Client: The target is a helix-turn-helix protein from Bacilli: MTKRKKMSKNDRISQMGKQLSGLRNKERLTIEELAEKLDVSSRMIYNYENGYNVISIEVIVKMYERKVFKDRTLEELADIFIIQIYK

The starting nanobody, numbered sequentially along its chain, is: QVQLVETGGGLVQPGGSLRLSCTASGFTKKPLIYTWYRQAPGKQRELVAVILPSGRVLNYTDSVRGRFTISRDNTKNMVYLQMNSLKPEDTAVYYCNVGPPDSWGQGTQVTVSS

Folding the sequences together gives this model.
Amino acid sequence: MTKRKKMSKNDRISQMGKQLSGLRNKERLTIEELAEKLDVSSRMIYNYENGYNVISIEVIVKMYERKVFKDRTLEELADIFIIQIYK
Amino acid sequence: QVQLVETGGGLVQPGGSLRLSCTASGFTKKPLIYTWYRQAPGKQRELVAVILPSGRVLNYTDSVRGRFTISRDNTKNMVYLQMNSLKPEDTAVYYCNVGPPDSWGQGTQVTVSS
């Protein structure tokens, strides 16, 4: 193993989606309940969790302001949903 | 209503520098997050950089890392993008945004050409 592979952006978006699913399940929320809390469609939550879409800054701010993921700071949410994707 | 005004764009030679500014007004709460995006002709708008209320700079898109620096002045409600070592591929309209986006401003054109 002489060469380290760089994760693609699509792979990082997929990992973001898995992290969203983990956070949702920890809060015991269905996809539909999370969609309602964030003012997005259930299809959009499905797309986020499966890595088909990047989560917009608007939705990230709603997660924080509405305390959807109780103990997460804005800095932690931005790390998960922005920094890890674009590093 | 929130208004966003981007300034500082222009025509510059490769290797040159520009400093973009963004002024946001018309909000009832101070913006939590400032972002810069850019849109090149025929391409989708892409995220360039993000800065948090603490002044902590989030990661940059790979193509600008080490060349662009985002900063903010909370006393003036301003955010800046210092762009160094500019390349033709940085040619785009640059937009700023704050918090949940309701709309986009006109942006500021950056053209890098010899």

Consultant: Every structure and binding outcome here comes from computation rather than experiment.

Client: What does T35R/V50P do to the starting nanobody?

Consultant: Predicted affinity is essentially unchanged, so the start remains the incumbent. The start has no reliable docking position to compare with. In the variant, P50 in CDR2 rests against target I57, while R35 in CDR1 only grazes target I57 and E58.

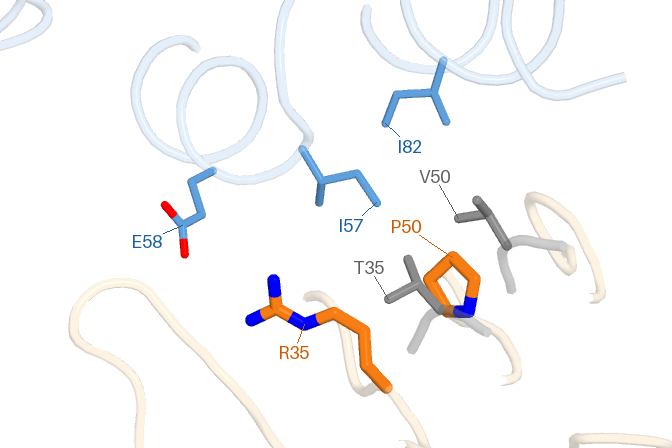
T35R/V50P near target I57, E58 and I82, with old side chains gray, new ones orange and target residues blue. These views use one predicted model apiece and draw its polar contacts as dashes; the text counts only contacts that most of the models share.

Client: What about S54P/P101T?

Consultant: This pair is predicted to improve binding and becomes the incumbent. P54 in CDR2 makes no lasting contact, and T101 in CDR3 just brushes target I57, so contacts explain little. Moving a rigid proline from one loop to another may favor a better binding shape.

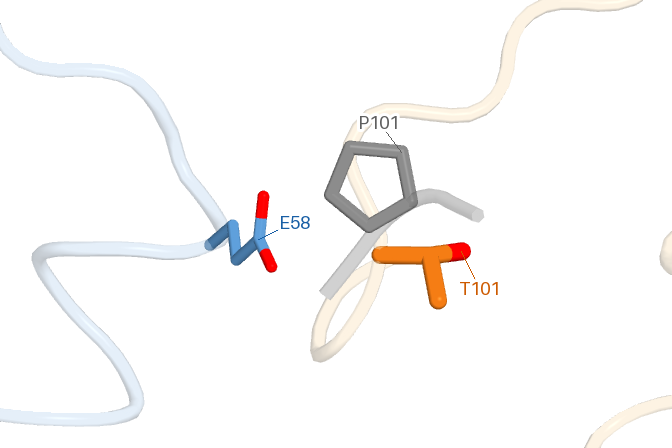
P101T beside target E58.

Client: And adding K30P/N59Y?

Consultant: Predicted affinity is much higher, and both substitutions carry forward. In CDR2, N59 lay against target I83, and Y59 reaches target K87 as well. An aromatic ring plausibly covers the isoleucine and the lysine's hydrocarbon stem better than a small amide. Position 30 in CDR1 stays off the target, but the proline could contribute through loop shape.

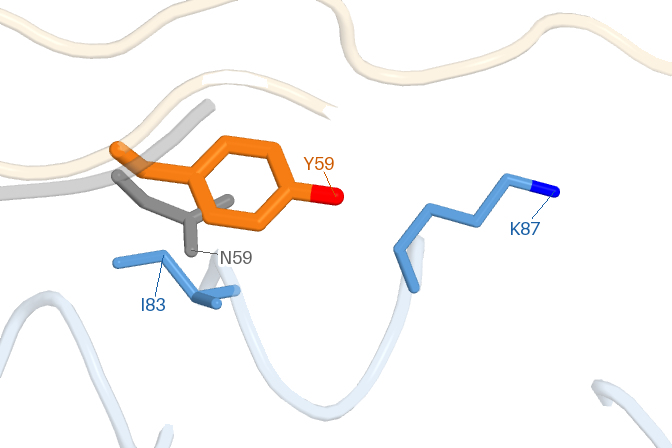
N59Y with target I83 and K87.

Client: How does V50A/R56Y compare?

Consultant: It is predicted to impair binding severely, and no dependable pose remains. Both sites are in CDR2, where V50 lightly touched target I82 and I83 and R56 formed a salt bridge with target E75. Alanine has less reach and tyrosine lacks the positive charge, so either could be responsible.

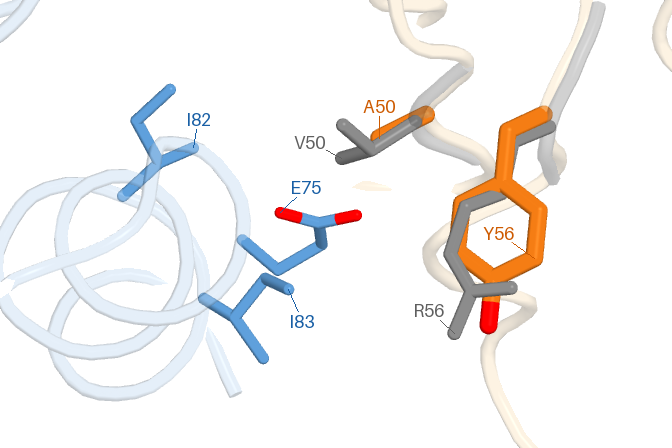
V50A/R56Y laid onto the incumbent's pose, near target E75, I82 and I83.

Client: What happens with N97W/T101F in CDR3?

Consultant: Predicted affinity is far lower. N97 and T101 each skimmed target I57; W97 now presses against target I57, E58 and V61, while F101 has no stable contact. The nanobody shifts: its L47 trades target I82 for I57 and its L58 gains target A78 and I82, but its L32 loses target E65 and its Y37 loses target Y86. The added bulk seems to gain local packing at the expense of the wider fit.

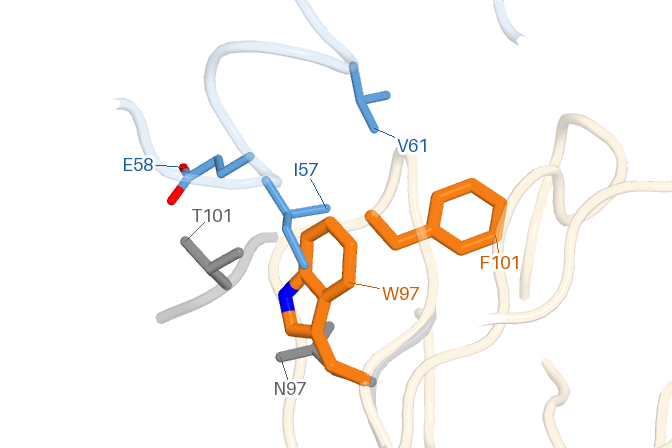
N97W/T101F by target I57, E58 and V61, with the old binder laid onto the new pose.

Client: And L52I/Y59W in CDR2?

Consultant: That is predicted to boost binding, making it the new incumbent. The partners stay the same: target L74 and E75 for position 52, target I83 and K87 for 59. Elsewhere, binder V50 settles against target I83, and binder G99 gains a backbone-to-backbone hydrogen bond with target I57. The broader ring, the differently branched side chain or both may seat the nanobody more snugly.

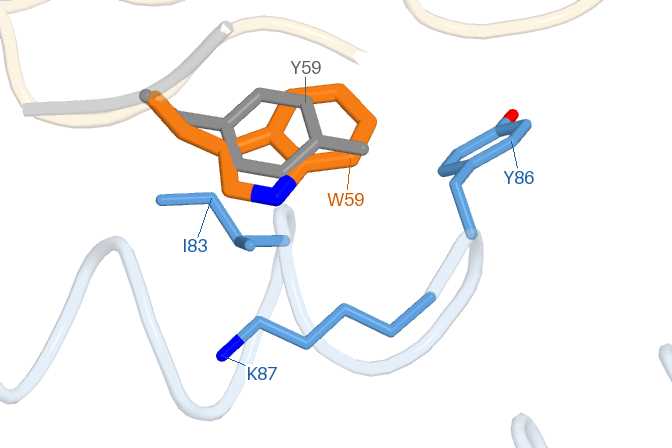
Y59W alongside target I83, Y86 and K87.

Client: Where does I52V/R56N lead?

Consultant: To much lower predicted affinity. I52 leaned on target L74 and E75 and R56 paired with E75, but neither shorter replacement holds a contact. The salt bridge from binder K29 to target E65 also goes, as does the G99 hydrogen bond. Losing reach and charge in CDR2 may loosen the other loops too.

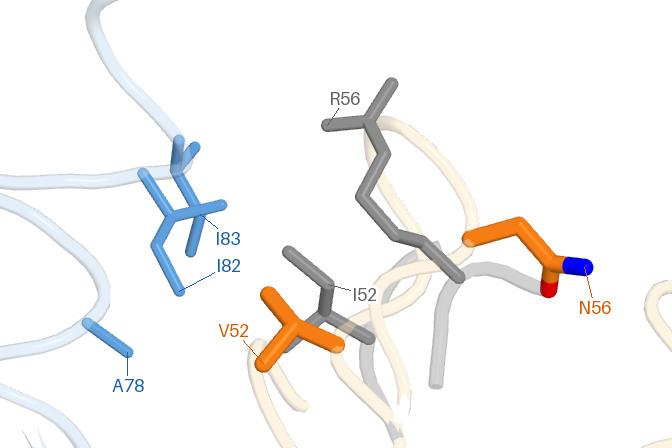
I52V/R56N near target A78, I82 and I83, with the old binder laid onto the new pose.

Client: What about L32T/P100R?

Consultant: It is predicted to diminish binding sharply. L32 in CDR1 nestled among target V61, Y64, E65 and L74, whereas T32 only grazes V61, E65 and L74. Binder V50 also loses target I83. In CDR3, R100 skims target S56 and E58 just as proline did. Threonine is probably too short and polar for leucine's site, though losing proline's rigidity could also matter.

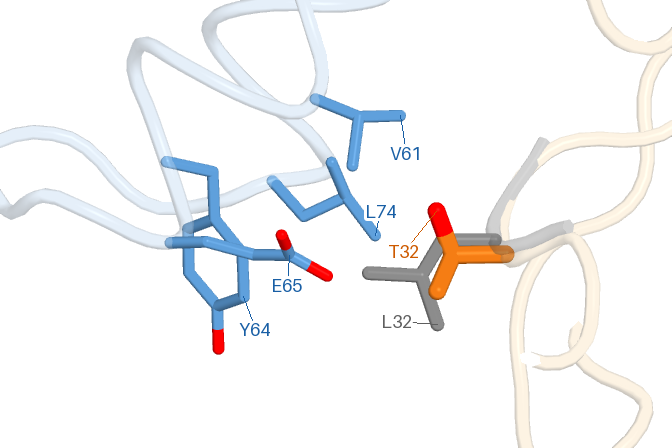
L32T among target V61, Y64, E65 and L74.

Client: How does L58R/V98W fare?

Consultant: Predicted affinity is far lower. L58 in CDR2 sat against target E75 and I83, and V98 in CDR3 brushed target I57; neither replacement keeps a contact. The pose moves, pulling binder I33 and L47 off target I82 and binder Y37 off target Y86. Even with a glutamate nearby, arginine gains no salt bridge, which suggests this site is better used for nonpolar packing.

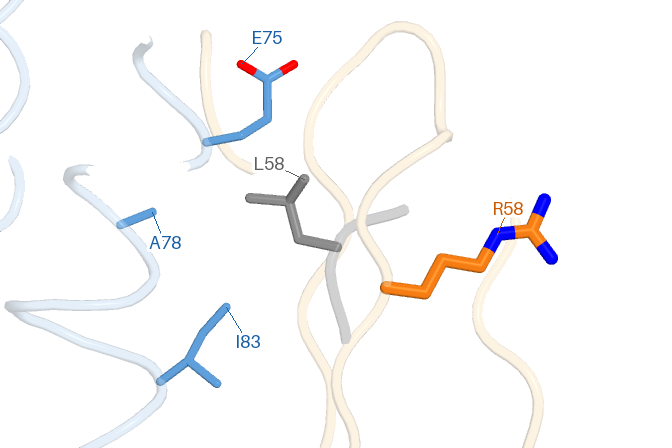
L58R near target E75, A78 and I83.

Client: And L32P/V98T?

Consultant: This variant is predicted to impair binding. Of leucine's target partners, P32 keeps only V61, while T98 grazes target I57 as valine did. Binder G99 switches its backbone hydrogen bond from target I57 to E58, and binder V50 loses target I83. Reduced packing at 32 is a likely cause.

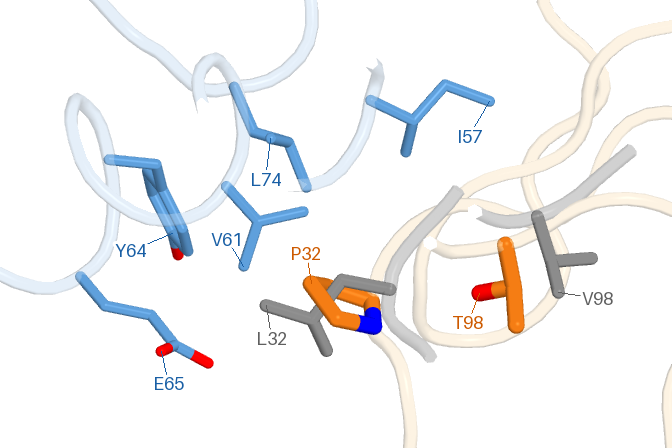
L32P/V98T with target I57, V61, Y64, E65 and L74.

Client: What does I52R/N97V do?

Consultant: It is predicted to diminish binding greatly. R52 keeps isoleucine's contacts with target L74 and E75 and adds a salt bridge to E75, while V97, like asparagine, scarcely meets target I57. But binder I33 loses target V61 and I82, and the G99 hydrogen bond disappears. The new charge pair apparently cannot make up for that disruption.

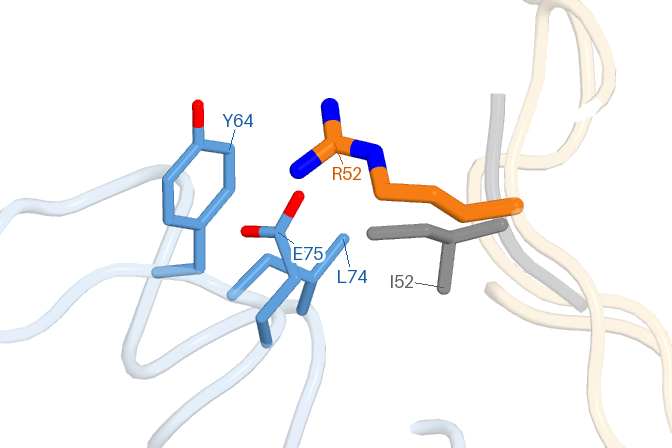
I52R beside target Y64, L74 and E75.

Client: What about L32V/L58F?

Consultant: Predicted affinity is much lower, and the complex has no trustworthy pose. Valine shortens the side chain that reached target V61, Y64, E65 and L74, and phenylalanine enlarges the one against target E75 and I83. Both are hydrophobic, so shape appears to matter too.

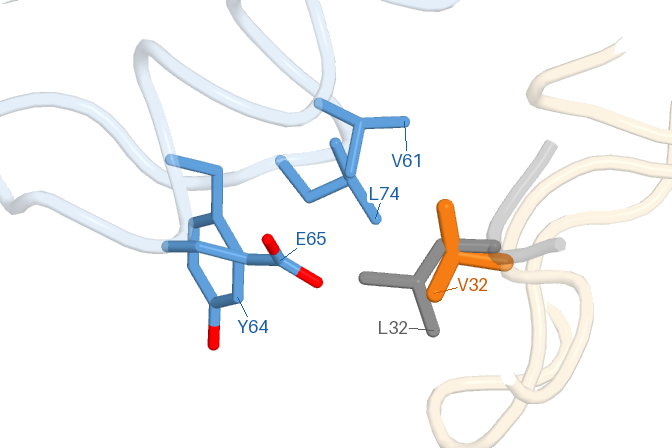
L32V among target V61, Y64, E65 and L74.

Client: And I33L/W59N?

Consultant: The pair is predicted to impair binding heavily, leaving the docking uncertain. I33 in CDR1 fitted among target I57, V61, L74 and I82, a nonpolar patch where leucine's different branching may sit poorly. N59 also gives up the ring that covered target I83 and K87.

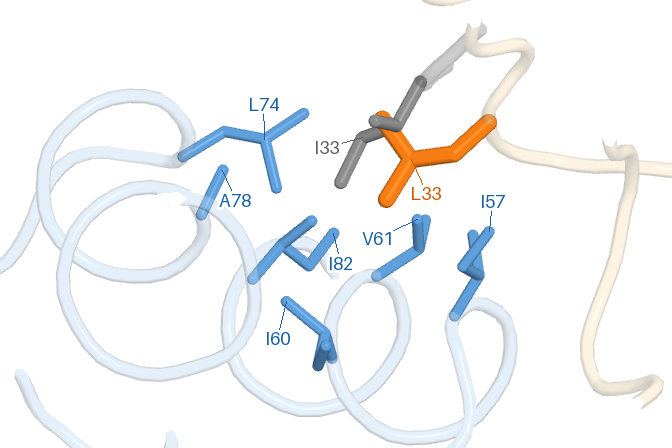
I33L surrounded by target I57, I60, V61, L74, A78 and I82.

Client: How about I33F/R56N?

Consultant: Predicted affinity is far lower, again without a settled pose. Phenylalanine may crowd the patch that isoleucine filled, and asparagine cannot replace arginine's salt bridge to target E75. Their separate effects are unknown.

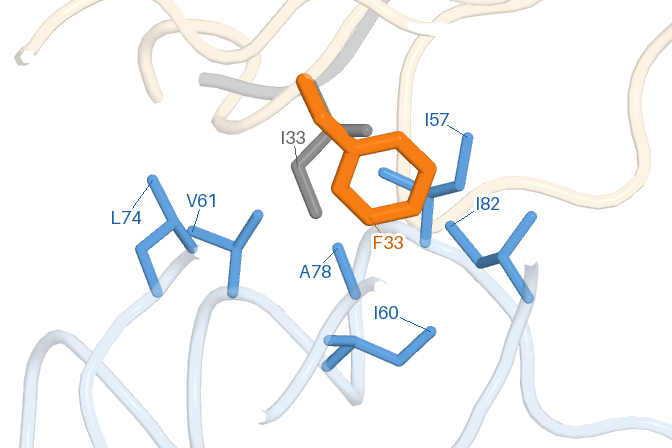
I33F laid onto the incumbent's pose, among target I57, V61, L74 and I82.

Client: What comes of L32F/L58Y?

Consultant: It is predicted to diminish binding drastically, with no credible placement on the target. Flat rings may fit poorly where the leucines lay, one around target V61 and Y64, the other against target E75 and I83.

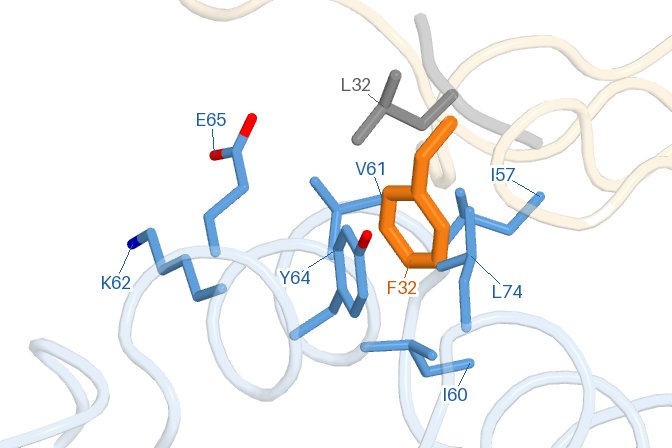
L32F laid onto the incumbent's pose, near target V61, Y64, E65 and L74.

Client: And L58F/V98D?

Consultant: Predicted affinity is much lower, and no reliable pose emerges. Binder position 58 again swaps leucine for a ring beside target E75 and I83. Aspartate puts a charge where valine brushed the nonpolar target I57, which could be costly in itself.

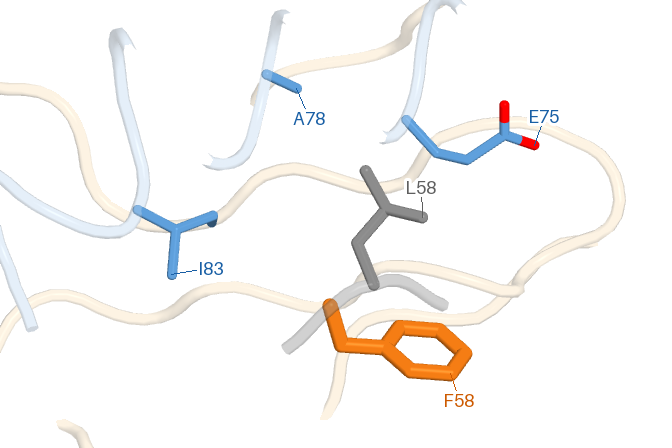
L58F by target E75, A78 and I83.

Client: What about L32V/G99N?

Consultant: It is predicted to impair binding severely, and the pose is unresolved. Valine again shortens binder position 32. G99 in CDR3 bonded to the backbone of target I57, and adding a side chain may obstruct that close approach.

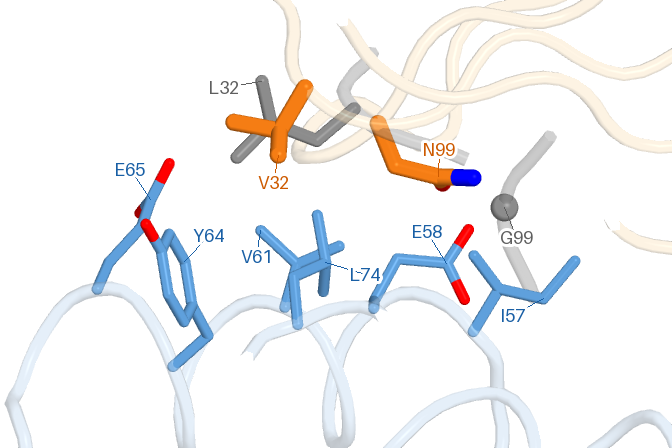
L32V/G99N near target I57, E58, V61, Y64, E65 and L74.

Client: Which design is best overall?

Consultant: The incumbent carrying K30P/L52I/S54P/N59W/P101T relative to the start. Its predicted affinity is far higher, and its interface is confidently modelled: QVQLVETGGGLVQPGGSLRLSCTASGFTKPPLIYTWYRQAPGKQRELVAVIIPPGRVLWYTDSVRGRFTISRDNTKNMVYLQMNSLKPEDTAVYYCNVGPTDSWGQGTQVTVSS

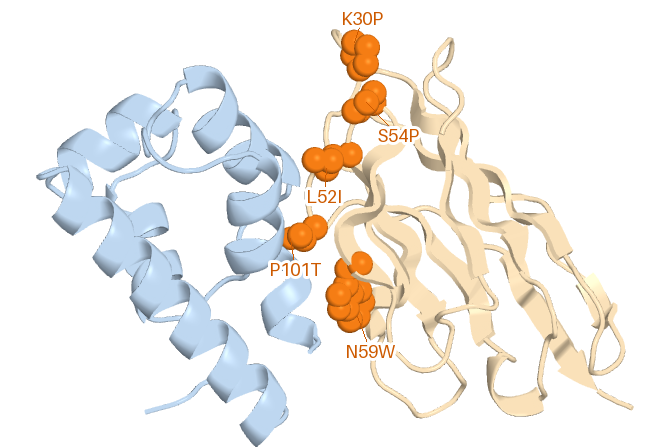
The whole final complex, with the target pale blue, the binder pale orange and side chains that differ from the start as orange spheres.

Client: So what does this target want from a binder?

Consultant: The predictions favor closely fitted aliphatic side chains on its helices: binder L32 and I33 around target V61 and L74, I52 against target L74 and E75, and V50 and L58 against target I83. They favor a large aromatic at binder 59, over target I83 and K87. Framework Y37 and L47 cover target Y86, with L47 also reaching I82 and I83. Positive K29 and R56 pair with target E65 and E75, while in CDR3, G99 bonds to the backbone of target I57 and T101 rests on target S56.

They disfavor variants that resize or reshape binder 32, 33 or 58, remove the charge at 56, put arginine at 52 or 58, or add bulk in CDR3. Because substitutions came in pairs, these preferences are inferences. In the models, a new contact is seldom worth disturbing the fit elsewhere.